Reshaping a nanobody against a Bacillaceae general stress protein

A tryptophan in a loop, with its broad indole ring, was the most distinctive residue of the site on this target, a general stress protein from Bacillaceae. The site also included a neighbouring histidine, a cysteine-proline-valine stretch and a helix bearing negatively charged glutamates.

Target sequence: MKQIHSIEEFNSILEEKSPAFLLKHSTTCPVSQAAYEEYESFTSSNSSVPAYFLTVQDARPVSNHVAEEYHIKHESPQAILFLNKDVVWHASHWKITEDSLAKAVSENS

Starting nanobody sequence: QLQLVESGGGLVQAGGSMRLSCAASRNVPFIYMGWHRQAPGKQRELVAKILRGRISYADSVKGRFTISRDNTKNTVYLQMNSLKVEDTAVYYCAAAAESDPEGYWGQGTQVTVSS

Co-folded model of the target and the binder:
Amino acid sequence: MKQIHSIEEFNSILEEKSPAFLLKHSTTCPVSQAAYEEYESFTSSNSSVPAYFLTVQDARPVSNHVAEEYHIKHESPQAILFLNKDVVWHASHWKITEDSLAKAVSENS
Amino acid sequence: QLQLVESGGGLVQAGGSMRLSCAASRNVPFIYMGWHRQAPGKQRELVAKILRGRISYADSVKGRFTISRDNTKNTVYLQMNSLKVEDTAVYYCAAAAESDPEGYWGQGTQVTVSS
Repeated sequence: MKQIHSIEEFNSILEEKSPAFLLKHSTTCPVSQAAYEEYESFTSSNSSVPAYFLTVQDARPVSNHVAEEYHIKHESPQAILFLNKDVVWHASHWKITEDSLAKAVSENS
Repeated sequence: QLQLVESGGGLVQAGGSMRLSCAASRNVPFIYMGWHRQAPGKQRELVAKILRGRISYADSVKGRFTISRDNTKNTVYLQMNSLKVEDTAVYYCAAAAESDPEGYWGQGTQVTVSS
């Protein structure tokens, strides 16, 4: 999985990839660290959907842009599945698991 | 206010062992308990976790470290064997309950492995 830092990178991903995952990660939150490990484990075993992440501390403008543009309350951690430039699934906090990520792909792709 | 208190850190020679403990100040049903570490100039990384009863480890510690918990005391342990200089870091306890999904960090305990 690959870290993004800018709105331009985010927009490019949605233009070039469908479906795609984004994780909003907070490096100061233990629940976010646990979710990051679930996300990394899932994406390393399942390369069918490109996976990206941002850290809120590094990329707050991107995090805010996603919340505003797609009308999703910002939470951290938060995993989002995009399909054809639209949000088709999202989950936050302890709901981000290998199982929930796998279900999101199977139900929305 | 819930607090996590780590103990057991210190100085140890390479090849040695050390056990860390982390106790919660209140008895709450945590769904997540884990150990993270931060070496100087590095980002904090996961070492070991128990999430809803499932245990997992970072690759760098598999076979050397063991996480366990005592649910009756809301305590989590990290047994560290075959310690290496690379294991030198501040070790942080972390826990989260379903009712408070942001979770809690401990204040950290220093582990120093000398050659």

Nothing was measured at the bench: every structure and every effect described here was a computational prediction. Residues are numbered sequentially along each chain, not by an antibody scheme.

In the starting model, the binder's Ile31, Arg52, Glu98 and Pro101 gathered around target Trp94, while its Lys49 and Arg54 formed salt bridges with target Glu38. The framework also took part, with His36 against target Gln33, Leu46 against target Glu37 and Trp105 over target Cys29 and Pro30. Each variant was made from, and compared with, the best design up to that point, called the baseline.

The first change was leucine in place of Arg52, in the binder's CDR2, and the predicted hold on the target was tighter. Both side chains lay against target Trp94, and a hydrogen bond appeared between binder His36 and target Gln33. Leucine may have suited the indole by offering a compact hydrocarbon surface with less flexibility to lose on binding. This variant became the baseline.

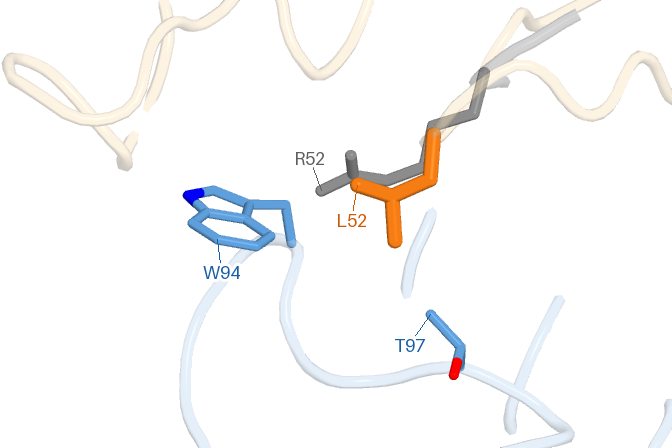
Leucine (orange) in place of binder Arg52 (gray), with target Trp94 and Thr97 in blue. Here and below, any dashes link polar atoms that lie close in one sampled model; the text follows the consensus of the predictions, so the two can differ.

With phenylalanine in place of Glu102, in CDR3, predicted binding was preserved. The glutamate had only brushed the target around Cys29 and His93. The phenylalanine rested on target Cys29 and made a backbone-to-backbone hydrogen bond with target Val31, while binder Glu98 gained a backbone hydrogen bond to target Trp94. The added contacts brought no clear advantage, so the baseline stood.

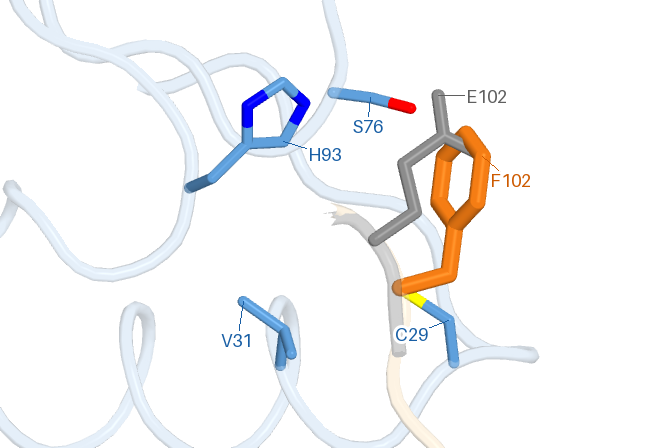
Phenylalanine in place of binder Glu102, with target Cys29, Val31, Ser76 and His93.

In terms of modelled binding, the variant with tyrosine in place of Arg54 was impaired. In the baseline, this CDR2 arginine only grazed target Glu38, and tyrosine found no lasting contact at all. Binder Lys49 and Leu51 also lost their packing against that glutamate, although backbone hydrogen bonds appeared elsewhere. A positive charge near the acidic helix may have helped even without close contact.

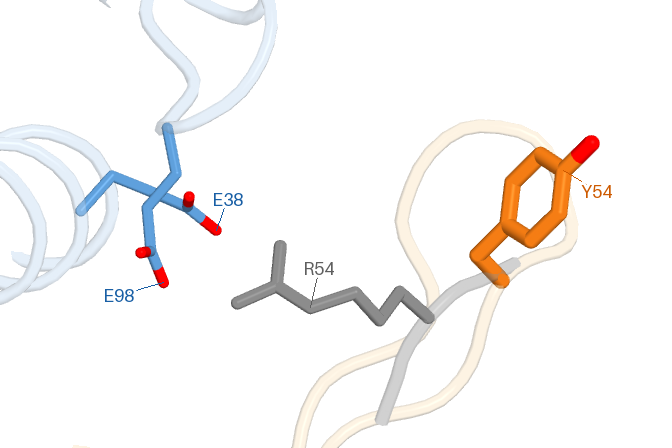
Tyrosine in place of binder Arg54, with the target's Glu38 and Glu98.

Predicted binding by the variant with isoleucine in place of Leu52 trailed that of the baseline. Isoleucine still met target Trp94, and binder Leu46 gained a backbone hydrogen bond to target Glu37. However, binder His36 lost its hydrogen bond to target Gln33, and binder Lys49 and Leu51 no longer pressed against target Glu38. Moving the side chain's branch closer to the backbone perhaps altered how CDR2 was seated.

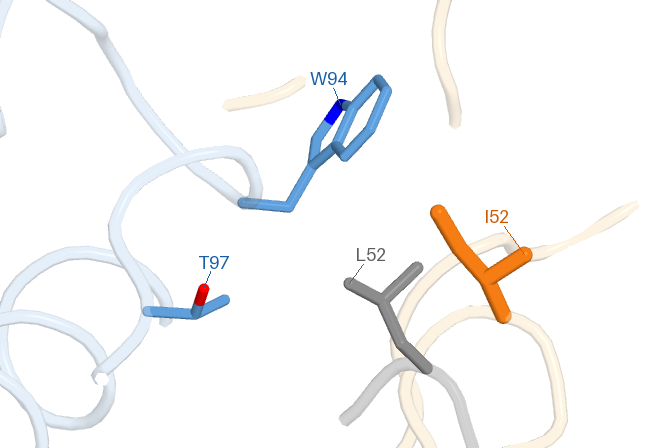
Isoleucine in place of binder Leu52, with target Trp94 and Thr97.

The expected effect on affinity of tyrosine in place of Leu52 was detrimental. Tyrosine kept the contact with target Trp94 and added a hydrogen bond to it, so the contacts did not explain the decline. The position may simply have suited a smaller aliphatic group better than a rigid ring.

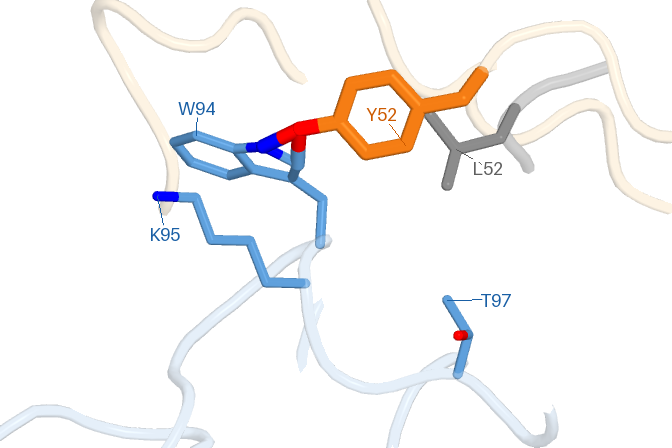
Tyrosine in place of binder Leu52, with target Trp94, Lys95 and Thr97.

The next change was lysine in place of Leu51, and the predicted hold was far looser. This CDR2 leucine had touched both Glu38 and Trp94 of the target, spanning the helix and the loop. With lysine, the binder could not be placed reliably, leaving no new contacts to interpret. A positive charge might have seemed a match for the glutamate, but the spot probably needed nonpolar packing.

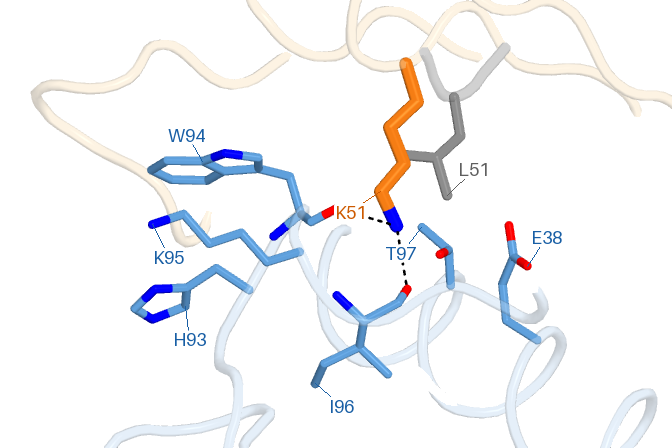
Lysine in place of binder Leu51, with target residues including Glu38, Trp94 and Thr97.

With aspartate in place of Lys49, also in CDR2, computed binding was severely impaired. The lysine had lain against target Ala34 and Glu38 and formed a salt bridge with the latter. The variant gave no trustworthy arrangement of the complex. Reversing the charge likely turned an attraction into repulsion from the target's glutamates.

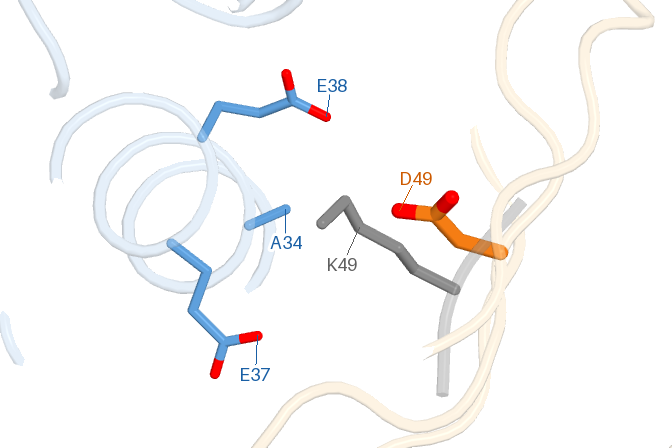
Aspartate in place of binder Lys49, with target Ala34, Glu37 and Glu38.

As a binder, the variant with histidine in place of Lys49 was predicted to be impaired. Shorter and mostly uncharged at neutral pH, histidine scarcely reached target Ala34 and Glu38 and made no salt bridge. Binder Leu51 came away from target Glu38, and binder His36 and Trp105 lost their hydrogen bonds to target Gln33 and Thr28, respectively. The spread of these losses suggested that the lysine helped to position the wider interface.

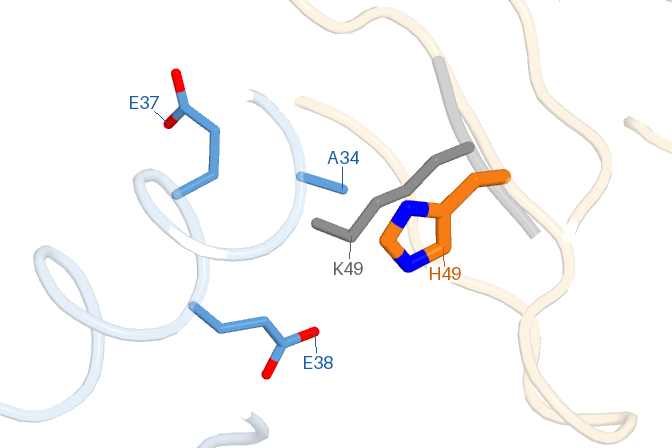
Histidine in place of binder Lys49, with target Ala34, Glu37 and Glu38.

Modelled binding by the variant with phenylalanine in place of Leu52 fell far behind that of the baseline. The ring still sat against target Trp94, and binder Lys49 lost its packing on target Glu38, a small difference for so large a drop. Together with the tyrosine result, this suggested that an aromatic ring fitted poorly here, however attractive stacking on a tryptophan might look.

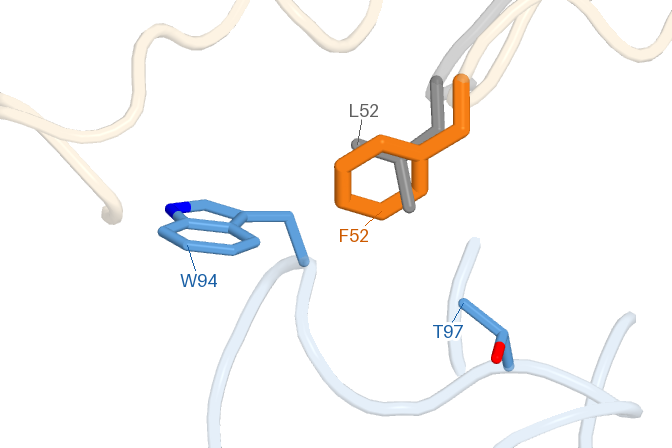
Phenylalanine in place of binder Leu52, with target Trp94 and Thr97.

For predicted affinity, leucine in place of the binder's Glu98 was strongly detrimental. This CDR3 glutamate had leaned on target Trp94, and with leucine no dependable binding geometry emerged. The packing contact alone did not account for that. The carboxylate may have supported the loop's shape or its exposure to water, roles that leucine could not fill.

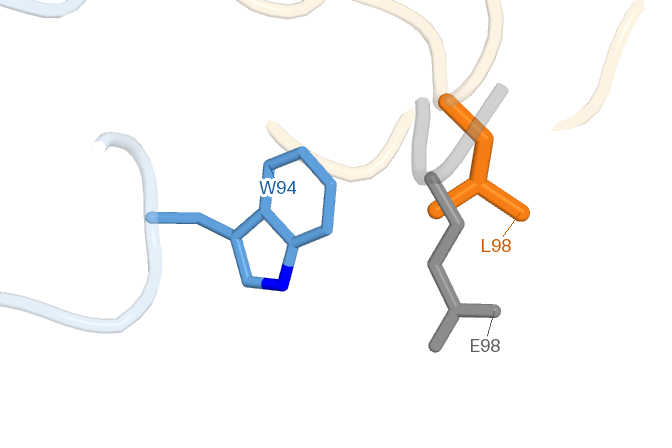
Leucine in place of binder Glu98, with target Trp94.

Another change was isoleucine in place of Tyr104, at the end of CDR3, and the computed hold was tighter. Each residue made only glancing contact with target Pro30, but binder Glu102 now formed a backbone-to-backbone hydrogen bond with target Val31. Isoleucine favors extended backbones and may have helped the loop settle. That bond had also appeared in variants that brought no gain, so it was at most a partial explanation. The substitution joined Leu52 in the baseline.

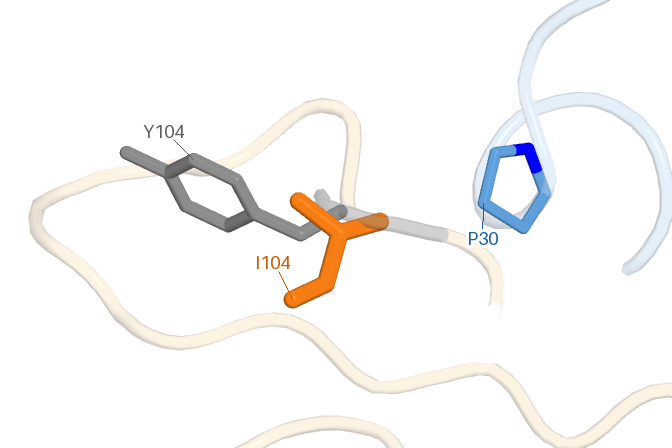
Isoleucine in place of binder Tyr104, with target Pro30.

With arginine in place of Gly103, predicted binding was greatly impaired. The CDR3 glycine had lightly touched target Pro30 and Val31, and the variant could not be positioned with any confidence. There was probably no room for a long side chain so near the target, or else the loop needed a backbone shape that glycine adopts most easily.

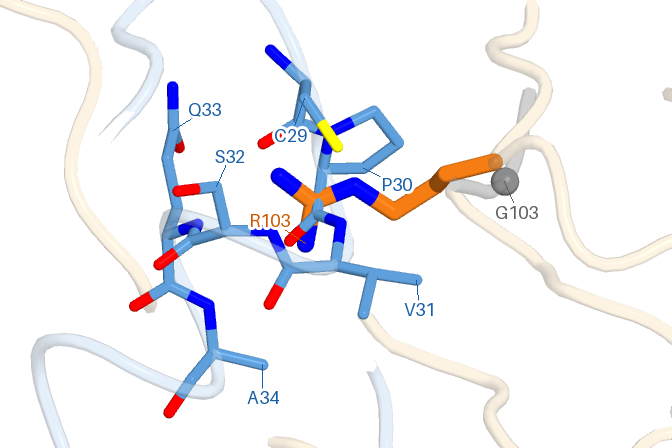
Arginine in place of binder Gly103, laid onto the earlier design's pose, with target Cys29 through Ala34.

In its expected binding, the variant with asparagine in place of Lys49 was impaired. In the current baseline, the lysine formed salt bridges with target Glu37 and Glu38, whereas asparagine merely skimmed target Ala34. Binder His36 lost its hydrogen bond to target Gln33, and binder Leu51 and Leu52 came away from target Glu38 and Trp94, respectively. Polarity without reach or charge was apparently not enough.

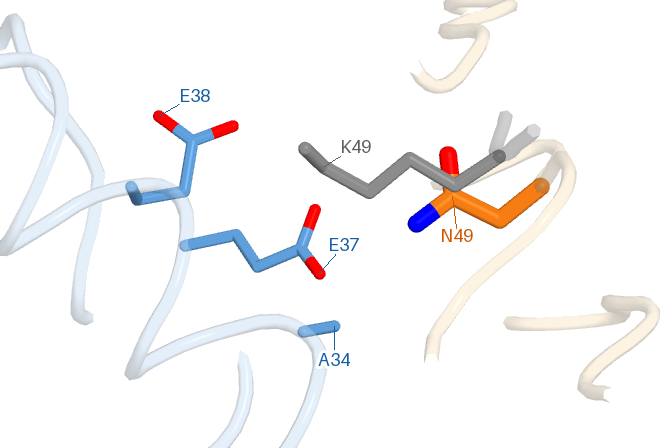
Asparagine in place of binder Lys49, with target Ala34, Glu37 and Glu38.

Computed binding by the variant with serine in place of Lys49 fell short of the baseline's. Serine held no stable contact with the target. Binder His36, Leu51 and Leu52 suffered the same losses as with asparagine, although His36 gained a contact with target Pro30. Every replacement at this position pointed to a need for a long, positively charged side chain.

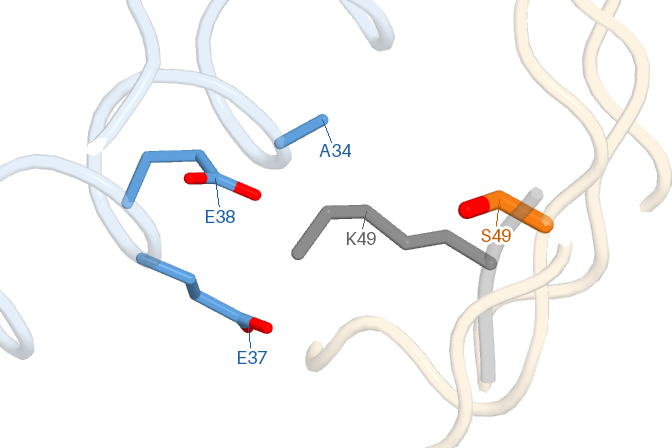
Serine in place of binder Lys49, with target Ala34, Glu37 and Glu38.

No appreciable effect on affinity was expected from threonine in place of Glu102. Threonine kept the packing on target Cys29 and the backbone hydrogen bond with target Val31, while binder His36 and Lys49 picked up contacts with target Pro30 and Ala34, respectively. A position working mainly through its backbone would plausibly accept side chains as different as glutamate, phenylalanine and threonine. The baseline kept its glutamate.

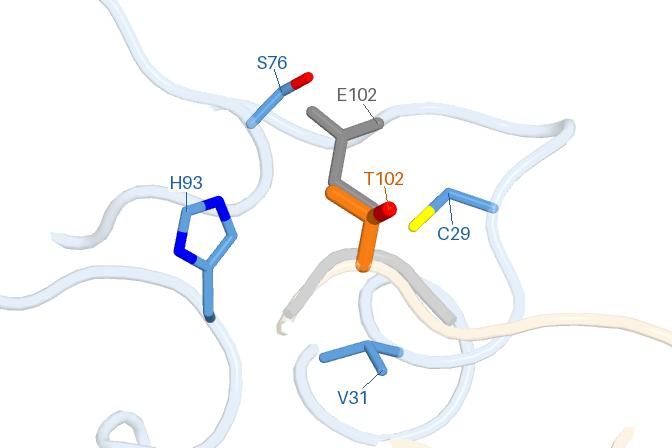
Threonine in place of binder Glu102, with target Cys29, Val31, Ser76 and His93.

In CDR1, the change was valine in place of the binder's Ile31, and the modelled hold was tighter. Valine, shorter by one carbon, stayed against target Trp94. Elsewhere, binder Lys49 gained packing on target Ala34, and binder Leu51 reached target Thr97. Trimming the side chain may have let the neighbouring CDR2 sit closer. This substitution was carried into the baseline alongside Leu52 and Ile104.

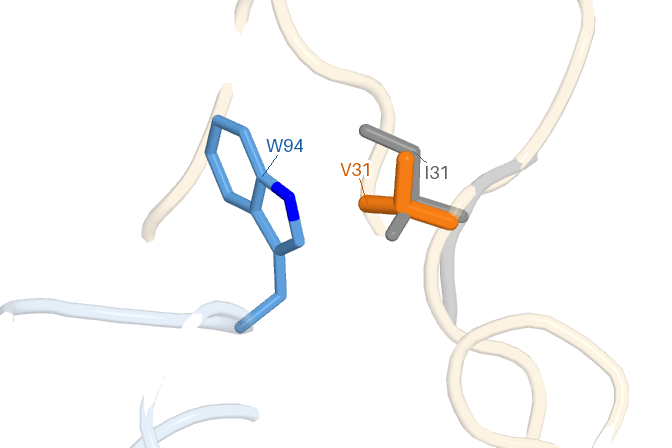
Valine in place of binder Ile31, with target Trp94.

With threonine in place of Pro101, in CDR3, binding was predicted to be impaired. Proline had nestled against both His93 and Trp94 of the target, but threonine touched only the histidine. Binder Leu51 also lost its contacts with target Trp94 and Thr97, suggesting that the residues around the indole depended on one another for their fit.

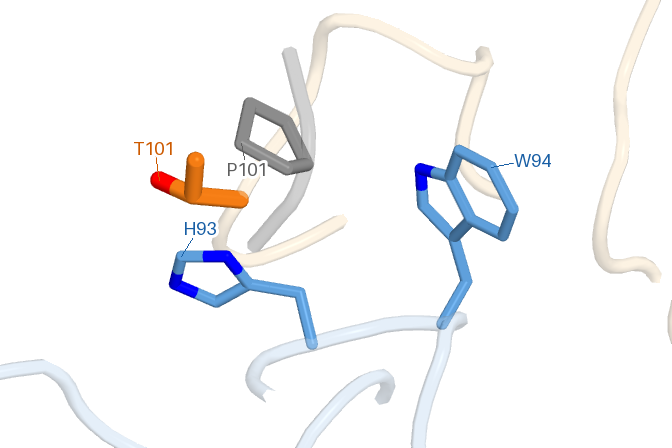
Threonine in place of binder Pro101, with target His93 and Trp94.

In computed binding, the variant with asparagine in place of Pro101 was impaired. Asparagine lay against target His93 and hydrogen-bonded to it, and binder Glu98 gained a backbone hydrogen bond to target Trp94. Proline's packing on the indole was gone, however. New hydrogen bonds often just replace bonds to water, which may be why these did not compensate.

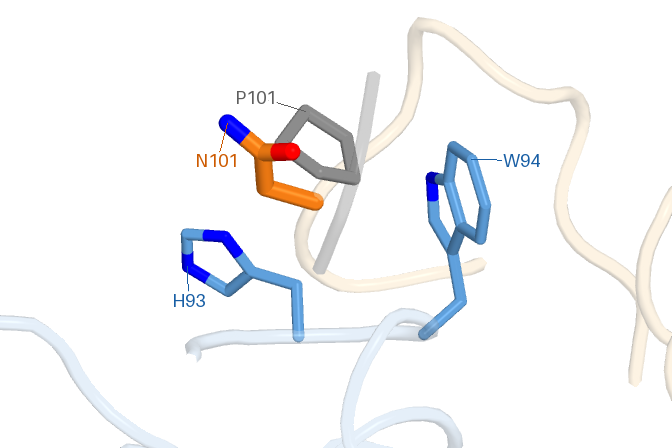
Asparagine in place of binder Pro101, with target His93 and Trp94.

Predicted binding by the variant with glutamine in place of Pro101 trailed that of the baseline. Glutamine reached target His93 but not Trp94, and binder Lys49 and Leu51 lost their respective contacts with target Ala34 and Thr97. Each replacement for proline had given up both the tryptophan contact and the ring's restraint on the backbone, and either loss could have mattered.

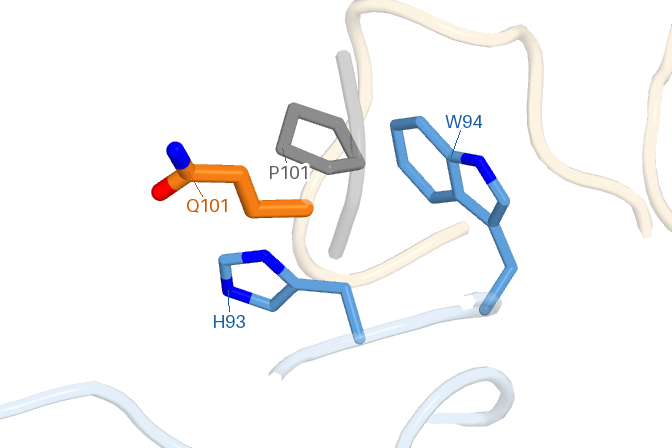
Glutamine in place of binder Pro101, with target His93 and Trp94.

The best design overall carried valine in place of Ile31, leucine in place of Arg52 and isoleucine in place of Tyr104. It was predicted to bind far better than the starting nanobody, and its interface was modelled with confidence.

Final nanobody sequence: QLQLVESGGGLVQAGGSMRLSCAASRNVPFVYMGWHRQAPGKQRELVAKILLGRISYADSVKGRFTISRDNTKNTVYLQMNSLKVEDTAVYYCAAAAESDPEGIWGQGTQVTVSS

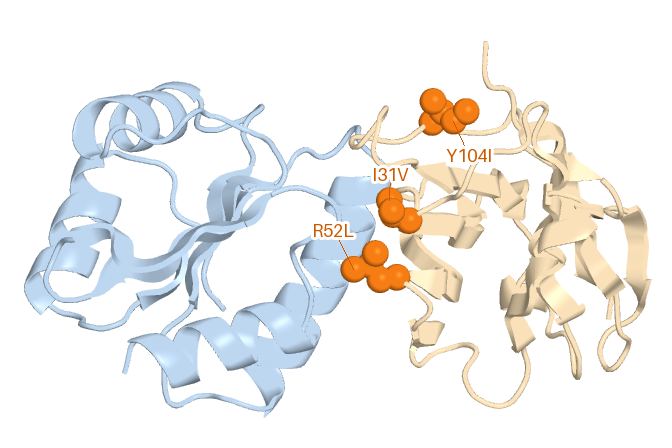
The whole final complex, with the target in pale blue, the binder in pale orange and the side chains that differ from the start as orange spheres.

The predictions favored a binder that surrounded target Trp94 with compact nonpolar side chains: valine at binder position 31, leucine at 51 and 52, and proline at 101, with the binder's Glu98 retained beside them. Facing target Glu37 and Glu38, they favored long, positively charged residues, with Lys49 reaching both and Arg54 near Glu38. Along target Thr28 to Gln33, the preferred design had glycine at binder position 103, isoleucine at 104 and a backbone hydrogen bond from position 102, whose side chain mattered little. Framework His36, Leu46 and Trp105 added contacts but were never varied.

The predictions disfavored aromatic rings or isoleucine at binder position 52, lysine at 51, shorter neutral or acidic residues at 49, tyrosine at 54, leucine at 98, polar replacements at 101 and arginine at 103. Every substitution that was kept introduced a smaller aliphatic side chain, while extra bulk or an extra hydrogen bond gave no assurance of better predicted binding.